# Nanobody variants against the restriction enzyme HgiCI

The surface of HgiCI covered by this nanobody had two parts: a helical patch with exposed leucine, valine and alanine side chains, and a neighboring stretch of strand rich in tyrosines. HgiCI is a type II restriction enzyme from Herpetosiphon aurantiacus. All structures and effects on binding described here were computed, not measured.

Target sequence: MNYQRSFEDLEFNAIKWWPQELSATVAEASVLPILISSQDLFISILKLSGTHPEQIFDVINAAQISANLFLKHLVVLADYGGEMIKRLGKEFQEIFPRMDSTLEYYMNYTFKGEQYTYIFKKLPIKGLDNSKLAIDGKAIIEIKPLSDLYRDMIMILLYGSTTEQFNLAGLEKCEIGTILGKNEIIYTYITQKYLYVSRITNGANTNSLGQIAQTYVCDILSKYLPNDYSVTRNGKILLSDLNSQDSTKTSFDILVEFADKKVGIEVSFQVTTNSTIERKAGQARDRQNRMHAHYYWIAYVIDGAGNFERSGAVRAICRYSDCTVAYSESEIAVLAAFIQEKFNA

Starting nanobody: QVQLVESGGALVQPGGSLRLSCAASGFTFSSYWMRWYRQAPGKEREWVAAISSGGQSHGYEDSVKGRFTISRDDARNTVYLQMNSLKPEDTAVYYCAAERWTFRLTSDSGTSEDTYYDHWGQGTQVTVSS

Predicted complex (target, then binder):
């Protein structure tokens, strides 16, 4: 069996979209592809916005993300769906106090122990809903500027949980402002909330589409491999050179082991393009050389329409891989056959 | 050259009012958060009030809340502190400060290079005494 594939052979065998077994859980979110492709940018904005309560607006503008797409990310992350947005609109004047002098509504909020008052410029409005915010369906691809309405909504979703009225209209969910600039907390929070809300999990608290794809590959491998093979997600191997004092272990998305034999597996499924595949491609030669020096093997599972737009990176991976397959069950069965062949030789 | 110049400090009776001004030059005032701080004799400098670069958020230290009002006039590059119902405890040198961050997104991992700027005035004396 030929395990070292050309780019053309790999693409011919690619499913390019989510495997059918996962398609029902993914298909409920018509906006999911654009959320996936913009997620790293969203995380970056949150990481960079921790110094002042309104710094996030300067970061949004610098990132050139549309305001409605950014707001959709917050809505998903906070689990503050369309029913809560309608309720916020209906109850707005009962939730937020009004200044005597200007008749403007305001929100008292806390940021890093300091108390602030935000004065609403656009809210309240009649009929507040997802449609007016352009966060549903095809409207999400419209580029909306950071208007007063979007500023008002973003402030509520960031800081609503710190208000005295936090138990009204679901404002207790509006806590994202408390994690701004906290890199470790942001990743954990997104993992627990974002993919949980998208309902693309096998019942674990794993909230990354990448980890769902890893679990899918592991499940198929376990189906075709002998039970005494160890199949581990996020496995680590010590690959130090003889003259190295570095005890740092090398990480793989999936590690398959039996006795002294190991296959490290890298996994990438991207329906839209990002730089992840280029990083894997840049490391491929060195990682293969290091694995071969220990008489181990390296394999890749590569699919998704976005990855195949980066043909140079995928060709490099195919060149420096012992086995490269796509995401279909029949393709992962080829990977299982490769592993069994190497472990039985 | 960056400058912040406070004015309006005076001797006033308890219950009186003062309006402090801070005139800014040498930087893009509208891009900065503006803050007032104060330092009483023998005490640490403490935050008094803040106003966002867009003017839509403002905040106050608990002991001045309801009595002091911060405002800004971006056309005149000036921040104000209106102080009402003054108490002897408000006696201090009042400082104006401007704060801004600049940043650049350098990768898809969110790594950036950022620079924190702060500028301070020389202070204006407020004395509340009968």
């Amino acid at each position: 069996m030929n395990y070292q594939r050309s780019f053309e052979d790999l693409e011919f065998n690619a499913i390019k979209w989510w495997p059918q077994e996962l398609s029902a859980t993914v298909a409920e979110a018509s906006v999911l592809p654009i959320l996936i492709s913009s997620q790293d940018l969203f995380i970056s904005i949150l990481k960079l916005s921790g110094t002042h309560p309104e710094q996030i607006f300067d970061v949004i503008n610098a990132a050139q993300i549309s305001a409605n797409l950014f707001l959709k990310h917050l809505v998903v992350l906070a689990d503050y769906g369309g029913e809560m947005i309608k309720r916020l609109g209906k109850e707005f004047q009962e939730i937020f106090p009004r200044m005597d002098s200007t008749l403007e509504y305001y929100m008292n909020y806390t940021f890093k122990g300091e108390q602030y008052t935000y004065i609403f410029k656009k809210l309240p409005i009649k009929g507040l809903d997802n449609s007016k915010l352009a966060i549903d369906g095809k409207a999400i691809i419209e580029i909306k500027p950071l208007s007063d309405l979007y500023r008002d909504m973003i402030m509520i979703l960031l800081y609503g949980s710190t208000t005295e009225q936090f138990n009204l209209a679901g404002l207790e969910k509006c806590e994202i402002g408390t994690i701004l600039g906290k890199n470790e907390i942001i990743y954990t929070y997104i993992t627990q909330k974002y993919l949980y809300v998208s309902r693309i999990t096998n019942g674990a608290n794993t909230n990354s589409l990448g980890q769902i794809a890893q679990t899918y590959v592991c499940d198929i491998l376990s189906k075709y491999l002998p039970n005494d093979y160890s199949v581990t997600r996020n496995g680590k191997i010590l690959l130090s050179d003889l003259n190295s004092q570095d005890s740092t272990k090398t990480s793989f998305d999936i590690l398959v082991e039996f006795a002294d034999k190991k296959v490290g597996i890298e996994v990438s499924f991207q329906v839209t393009t990002n730089s992840t595949i280029e990083r894997k491609a840049g490391q491929a030669r060195d990682r293969q050389n290091r694995m071969h020096a220990h008489y181990y093997w390296i394999a890749y599972v590569i699919d998704g329409a976005g990855n195949f737009e980066r043909s140079g990176a995928v060709r490099a991976i195919c060149r420096y891989s012992d086995c490269t397959v796509a995401y279909s069950e029949s393709e992962i069965a080829v990977l299982a056959a490769f592993i069994q062949e190497k472990f039985n030789a | 050259q960056v400058q912040l110049v406070e004015s309006g400090g005076a001797l006033v009776q308890p219950g009186g009012s003062l309006r402090l001004s801070c005139a800014a030059s040498g930087f893009t005032f509208s891009s900065y958060w503006m803050r007032w701080y104060r330092q009483a004799p023998g005490k640490e400098r403490e935050w008094v009030a803040a106003i966002s670069s867009g003017g839509q958020s403002h905040g106050y230290e608990d002991s001045v809340k309801g009595r002091f009002t911060i405002s800004r006039d971006d056309a005149r590059n000036t921040v104000y502190l209106q102080m009402n119902s003054l108490k002897p405890e408000d006696t201090a040198v009042y400082y104006c400060a401007a704060e801004r961050w600049t940043f650049r997104l350098t990768s898809d991992s969110g790594t950036s290079e950022d620079t924190y700027y702060d500028h301070w005035g020389q202070g204006t004396q407020v004395t509340v005494s009968s």

Residues are numbered sequentially along each chain, without an antibody numbering scheme. In the starting model, the binder's CDR3 loop lay over the helical patch, CDR2 ran beside target T117 and I119, and CDR1 met the region around target H52. Each variant was made from the best design so far and compared with it.

## H58R/G59A

The paired CDR2 changes H58R/G59A were expected to enhance affinity, and both were carried forward. Binder R58 kept histidine's backbone hydrogen bond with target T117 and its contact with I119, but no longer packed against T117. Where glycine had only grazed target Q115 and Y116, alanine rested against Y116. Nearby, binder S52 gained a hydrogen bond to target E54. The added methyl group may have filled a small gap, though neither change was tested alone.

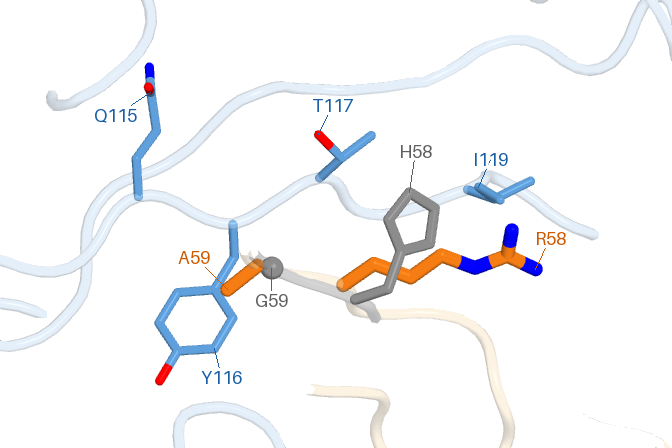
H58R/G59A beside target Q115, Y116, T117 and I119, with old side chains in gray, new ones in orange and target residues in blue. In every panel, a dashed line is a polar contact in that particular model; only those that persist from model to model count as bonds in the text.

## S52T

S52T, also in CDR2, was expected to reduce affinity sharply. Serine had donated a hydrogen bond to target E54, whereas the threonine variant could not be placed reliably on the target. Threonine retains a hydroxyl, so its extra methyl group may have crowded the site or turned that hydroxyl away.

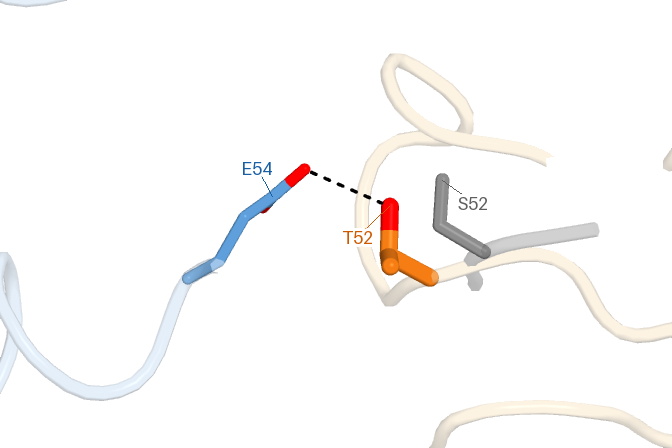
S52T shown with target E54.

## E99I

A large loss of affinity was predicted for E99I in CDR3, and the binding mode became uncertain. The glutamate had hydrogen-bonded to target H52 in the starting model, but only brushed it in the best design so far. So faint a contact does not explain the loss.

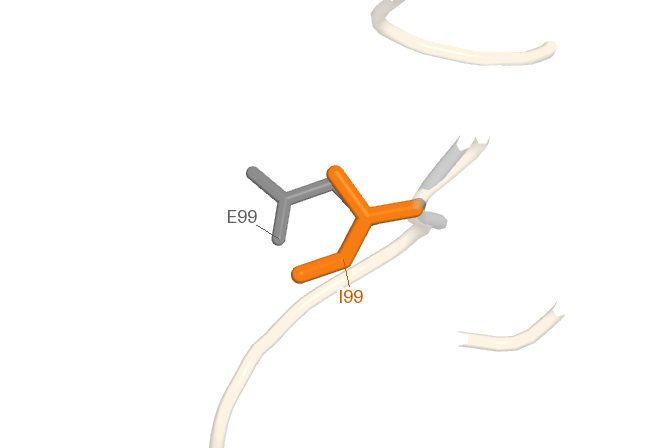
E99I, with the old binder laid onto the new pose and no target residue close enough to draw.

## S57V

The CDR2 change S57V was expected to reduce affinity greatly. Serine had nestled against target E54, hydrogen-bonding to it through both backbone and side chain, and to target Y109 as well. Valine gave no dependable model of the complex. It has no hydroxyl and adds branched, nonpolar bulk, probably a poor match for this polar spot.

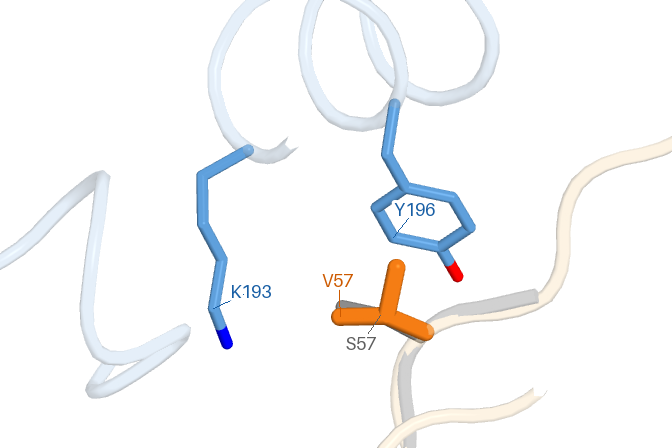
S57V near target K193 and Y196, with the old binder superimposed on the new pose.

## W33M

With W33M in CDR1, predicted affinity fell steeply. Tryptophan had lain against target H52, P53 and Y116, while methionine left the binder's position unresolved. Those target side chains are all rings, which plausibly favor a flat aromatic partner over a flexible chain.

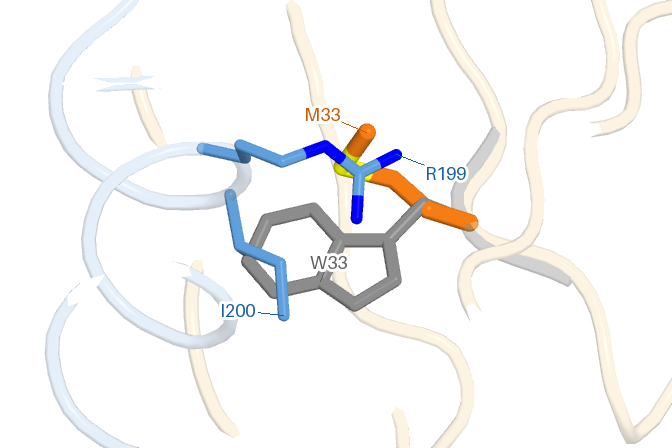
W33M near target R199 and I200, with the old binder overlaid on the new pose.

## L105T

L105T in CDR3 was expected to weaken affinity substantially. Leucine had covered target L48 and A63 on the helical patch, and no convincing arrangement emerged with threonine. A shorter, more polar side chain likely covered this hydrophobic surface less well.

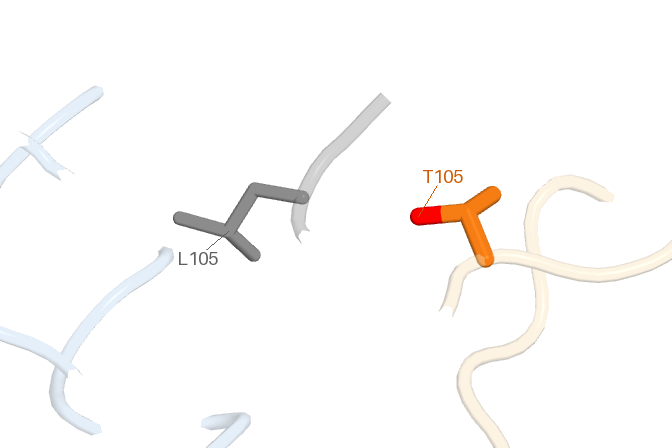
L105T, with the old binder aligned to the new pose and no target residue within drawing range.

## G54S

G54S in CDR2 was expected to enhance affinity greatly, and it joined H58R/G59A in the best design so far. Glycine had made no lasting contact, but serine formed a hydrogen bond to target E54, alongside binder S52 and S57. A carboxylate can accept hydrogen bonds from several directions, and another small donor apparently suited it well.

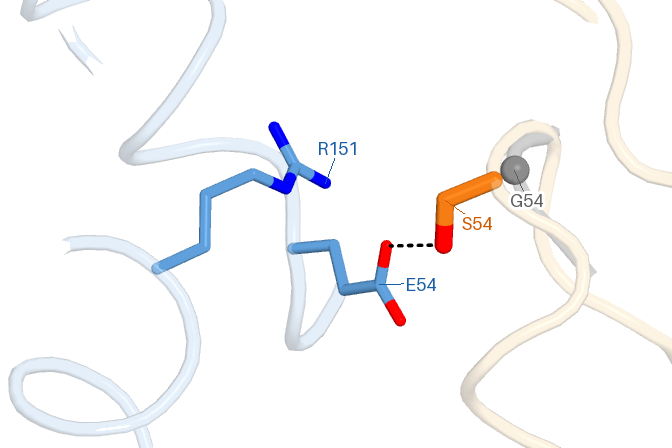
Binder change G54S beside target E54 and R151.

## R104S/S112Y

Together, the CDR3 changes R104S/S112Y were expected to reduce affinity, and they were not kept. Position 104 had no persistent target contact before or after. Binder Y112 preserved serine's contact with target L48 and also reached A62 and A63, while binder F103 lost target A62 and picked up Q55. Tyrosine may have competed with F103 for space, although an effect of R104S cannot be excluded.

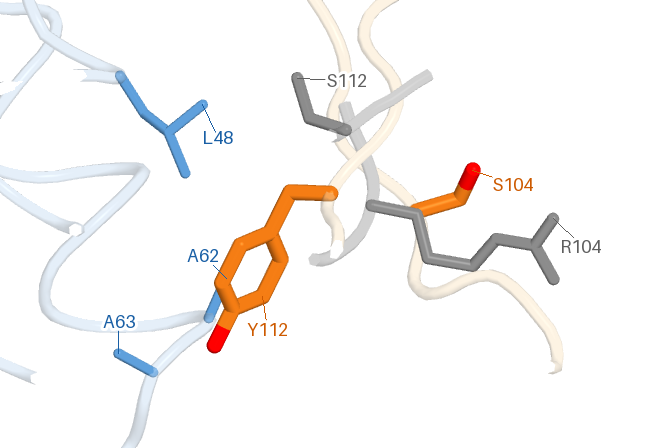
R104S/S112Y with target L48, A62 and A63.

## L105S

Predicted affinity dropped heavily with L105S. This CDR3 leucine had been resting on target L48, and the serine variant had no well-defined placement. As with threonine, the result suggested that a small hydroxyl side chain could not replace leucine's nonpolar bulk.

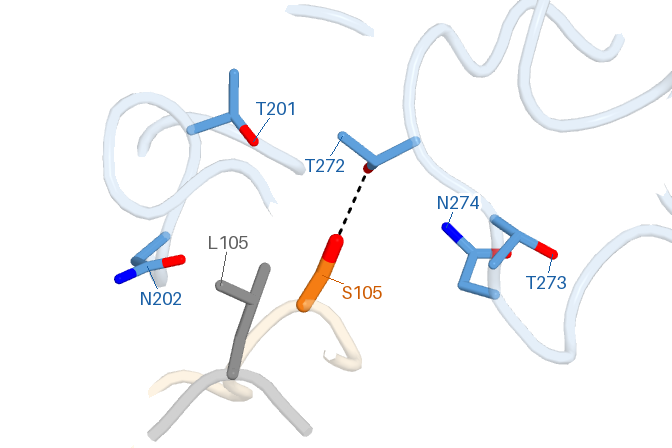
L105S near target T201, N202, T272, T273 and N274, with the old binder laid onto the new pose.

## R104M/G110N

R104M/G110N in CDR3 was expected to leave affinity about the same, so neither change was retained. Methionine grazed target L48, where arginine had lacked a steady partner. Binder position 110 traded a faint contact with target S44 for packing against N183 and E184 and a hydrogen bond to the E184 backbone.

Binder L105 also met target T273, and the backbones of binder L105 and T106 hydrogen-bonded to target S275. These new partners may have reflected a shifted pose more than a better fit.

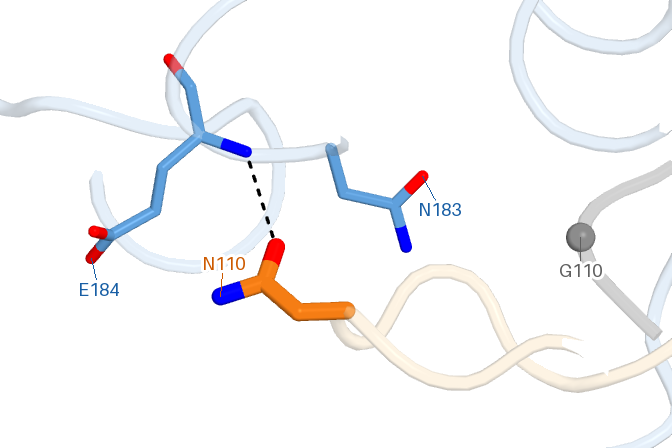
G110N beside target N183 and E184, with the old binder superimposed on the new pose.

## W33F/Q56N

Little difference in affinity was expected from W33F/Q56N, in CDR1 and CDR2, and the best design so far stayed in place. Phenylalanine kept tryptophan's contacts with target H52, P53 and Y116, supporting the idea that an aromatic ring mattered there.

Asparagine, like glutamine, lay against target Y118 and K121 and paired its backbone with I119, but it lost the side-chain hydrogen bonds to Y118 and the I119 backbone. Binder R58 and K65 also let go of target I119 and Q115, respectively. New packing of binder W47, S52 and S57 against target E114, E54 and Y109, in that order, may have offset these losses.

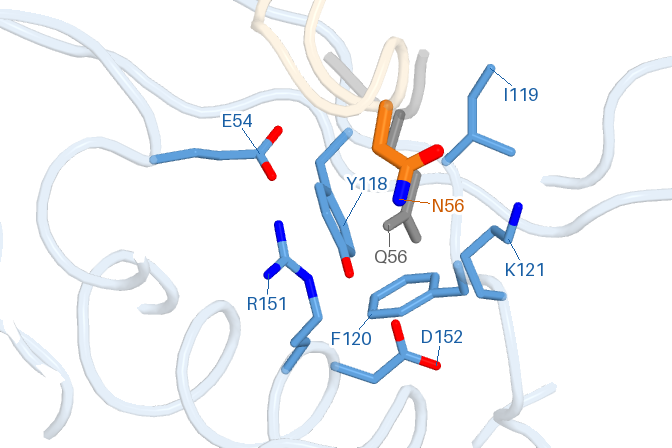
Q56N among target residues including E54, Y118, I119 and K121.

## R104K/D114H

The CDR3 pair R104K/D114H was expected to enhance affinity and became part of the best design so far. Neither original residue had engaged the target consistently. Lysine only skimmed target L48, but histidine settled against it and hydrogen-bonded to both its backbone and target Q55. A ring that can pack and form hydrogen bonds seems well suited to this partly polar site, though the contributions of the two changes were not separated.

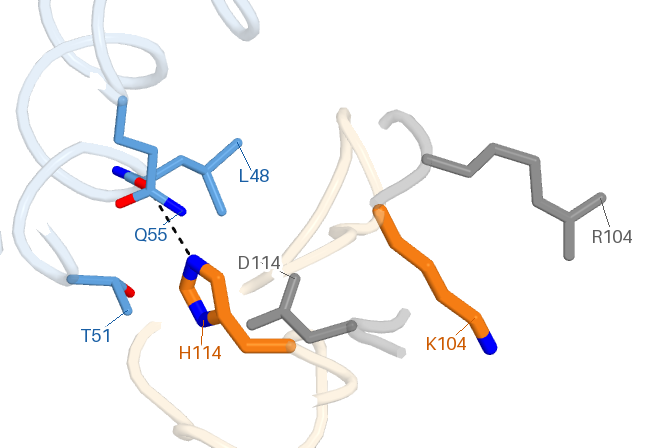
R104K/D114H with target L48, T51 and Q55.

## Q56V

Q56V in CDR2 was expected to reduce affinity severely. Glutamine had stretched along target Y118 and K121, with hydrogen bonds to Y118 and the I119 backbone, whereas valine yielded no trustworthy complex. Because asparagine had been tolerated alongside W33F, lost side-chain hydrogen bonds were probably not the whole cause. Valine's nonpolar branch close to the backbone may have disturbed the pairing with the target strand.

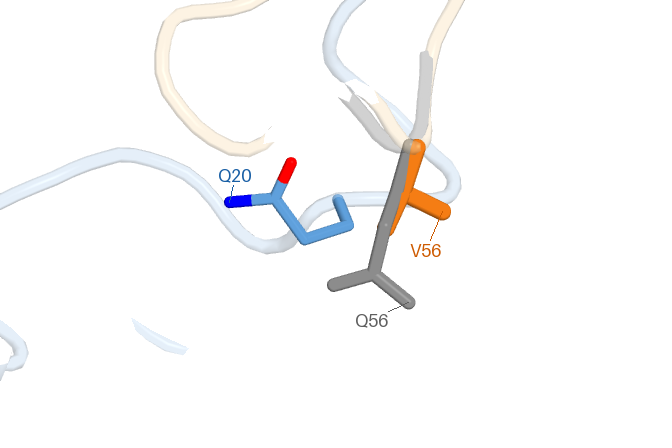
Q56V near target Q20, with the old binder overlaid on the new pose.

## W33D/F103K

For W33D/F103K, in CDR1 and CDR3, the prediction was a large reduction in affinity. Binder W33 had contacted target H52, P53 and Y116 and hydrogen-bonded to H52, while binder F103 had covered target D58, V59 and A62. With both rings replaced by charges, the binder could not be positioned with any certainty. Lost packing and the cost of burying charge are likely reasons, but neither change can be singled out.

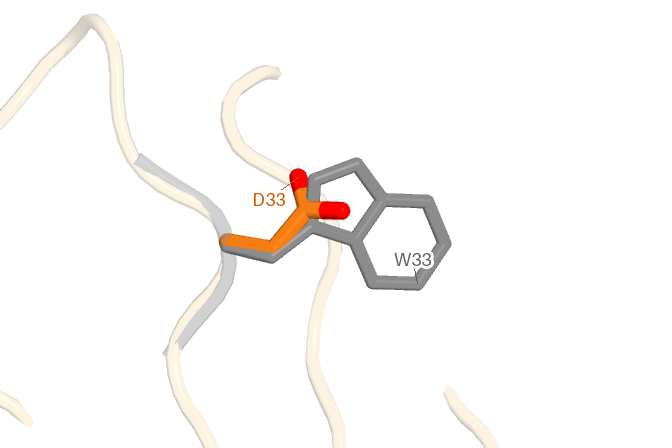
W33D, with the old binder aligned to the new pose and no target residue near enough to show.

## The best design overall

The top-ranked design carried G54S/H58R/G59A/R104K/D114H. These changes were expected to enhance affinity greatly over the start, and the interface was modelled with confidence.

Final nanobody: QVQLVESGGALVQPGGSLRLSCAASGFTFSSYWMRWYRQAPGKEREWVAAISSSGQSRAYEDSVKGRFTISRDDARNTVYLQMNSLKPEDTAVYYCAAERWTFKLTSDSGTSEHTYYDHWGQGTQVTVSS

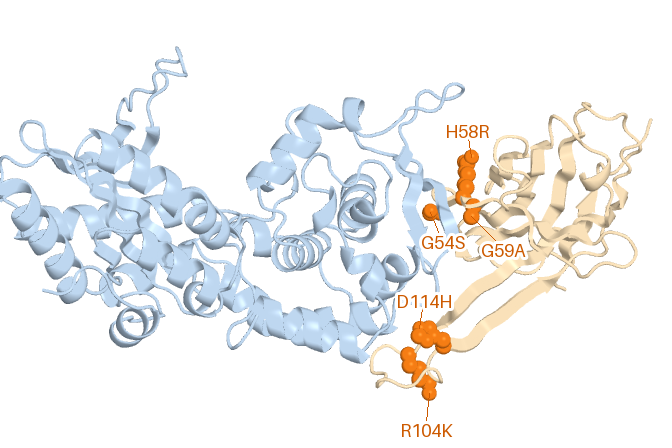
The whole final complex, with the target in pale blue, the binder in pale orange and side chains that differ from the start as orange spheres.

## What this target wants from a binder

Around target E54, the predictions favored small hydrogen-bond donors: serines at binder positions 52, 54 and 57. Along the target strand, they favored backbone pairing from binder positions 56 and 58, an amide side chain at 56, and the combination of R58 with A59. Binder position 33 did best with an aromatic ring facing target H52, P53 and Y116.

On the helical patch, the preferred design kept hydrophobic binder residues F103 and L105, with H114, introduced together with K104, reaching target L48 and Q55. Glutamate was also favored over isoleucine at binder position 99, for reasons the contacts did not reveal.

The predictions argued against beta-branched residues at binder positions 52, 56 and 57, small polar ones at 105, and nonaromatic ones at 33. Lysine at 103 and tyrosine at 112 were suspect too, though each appeared only in a pair. Extra contacts alone did not ensure higher predicted affinity, and the clearest single gain came from a small side chain that complemented a polar site already in use.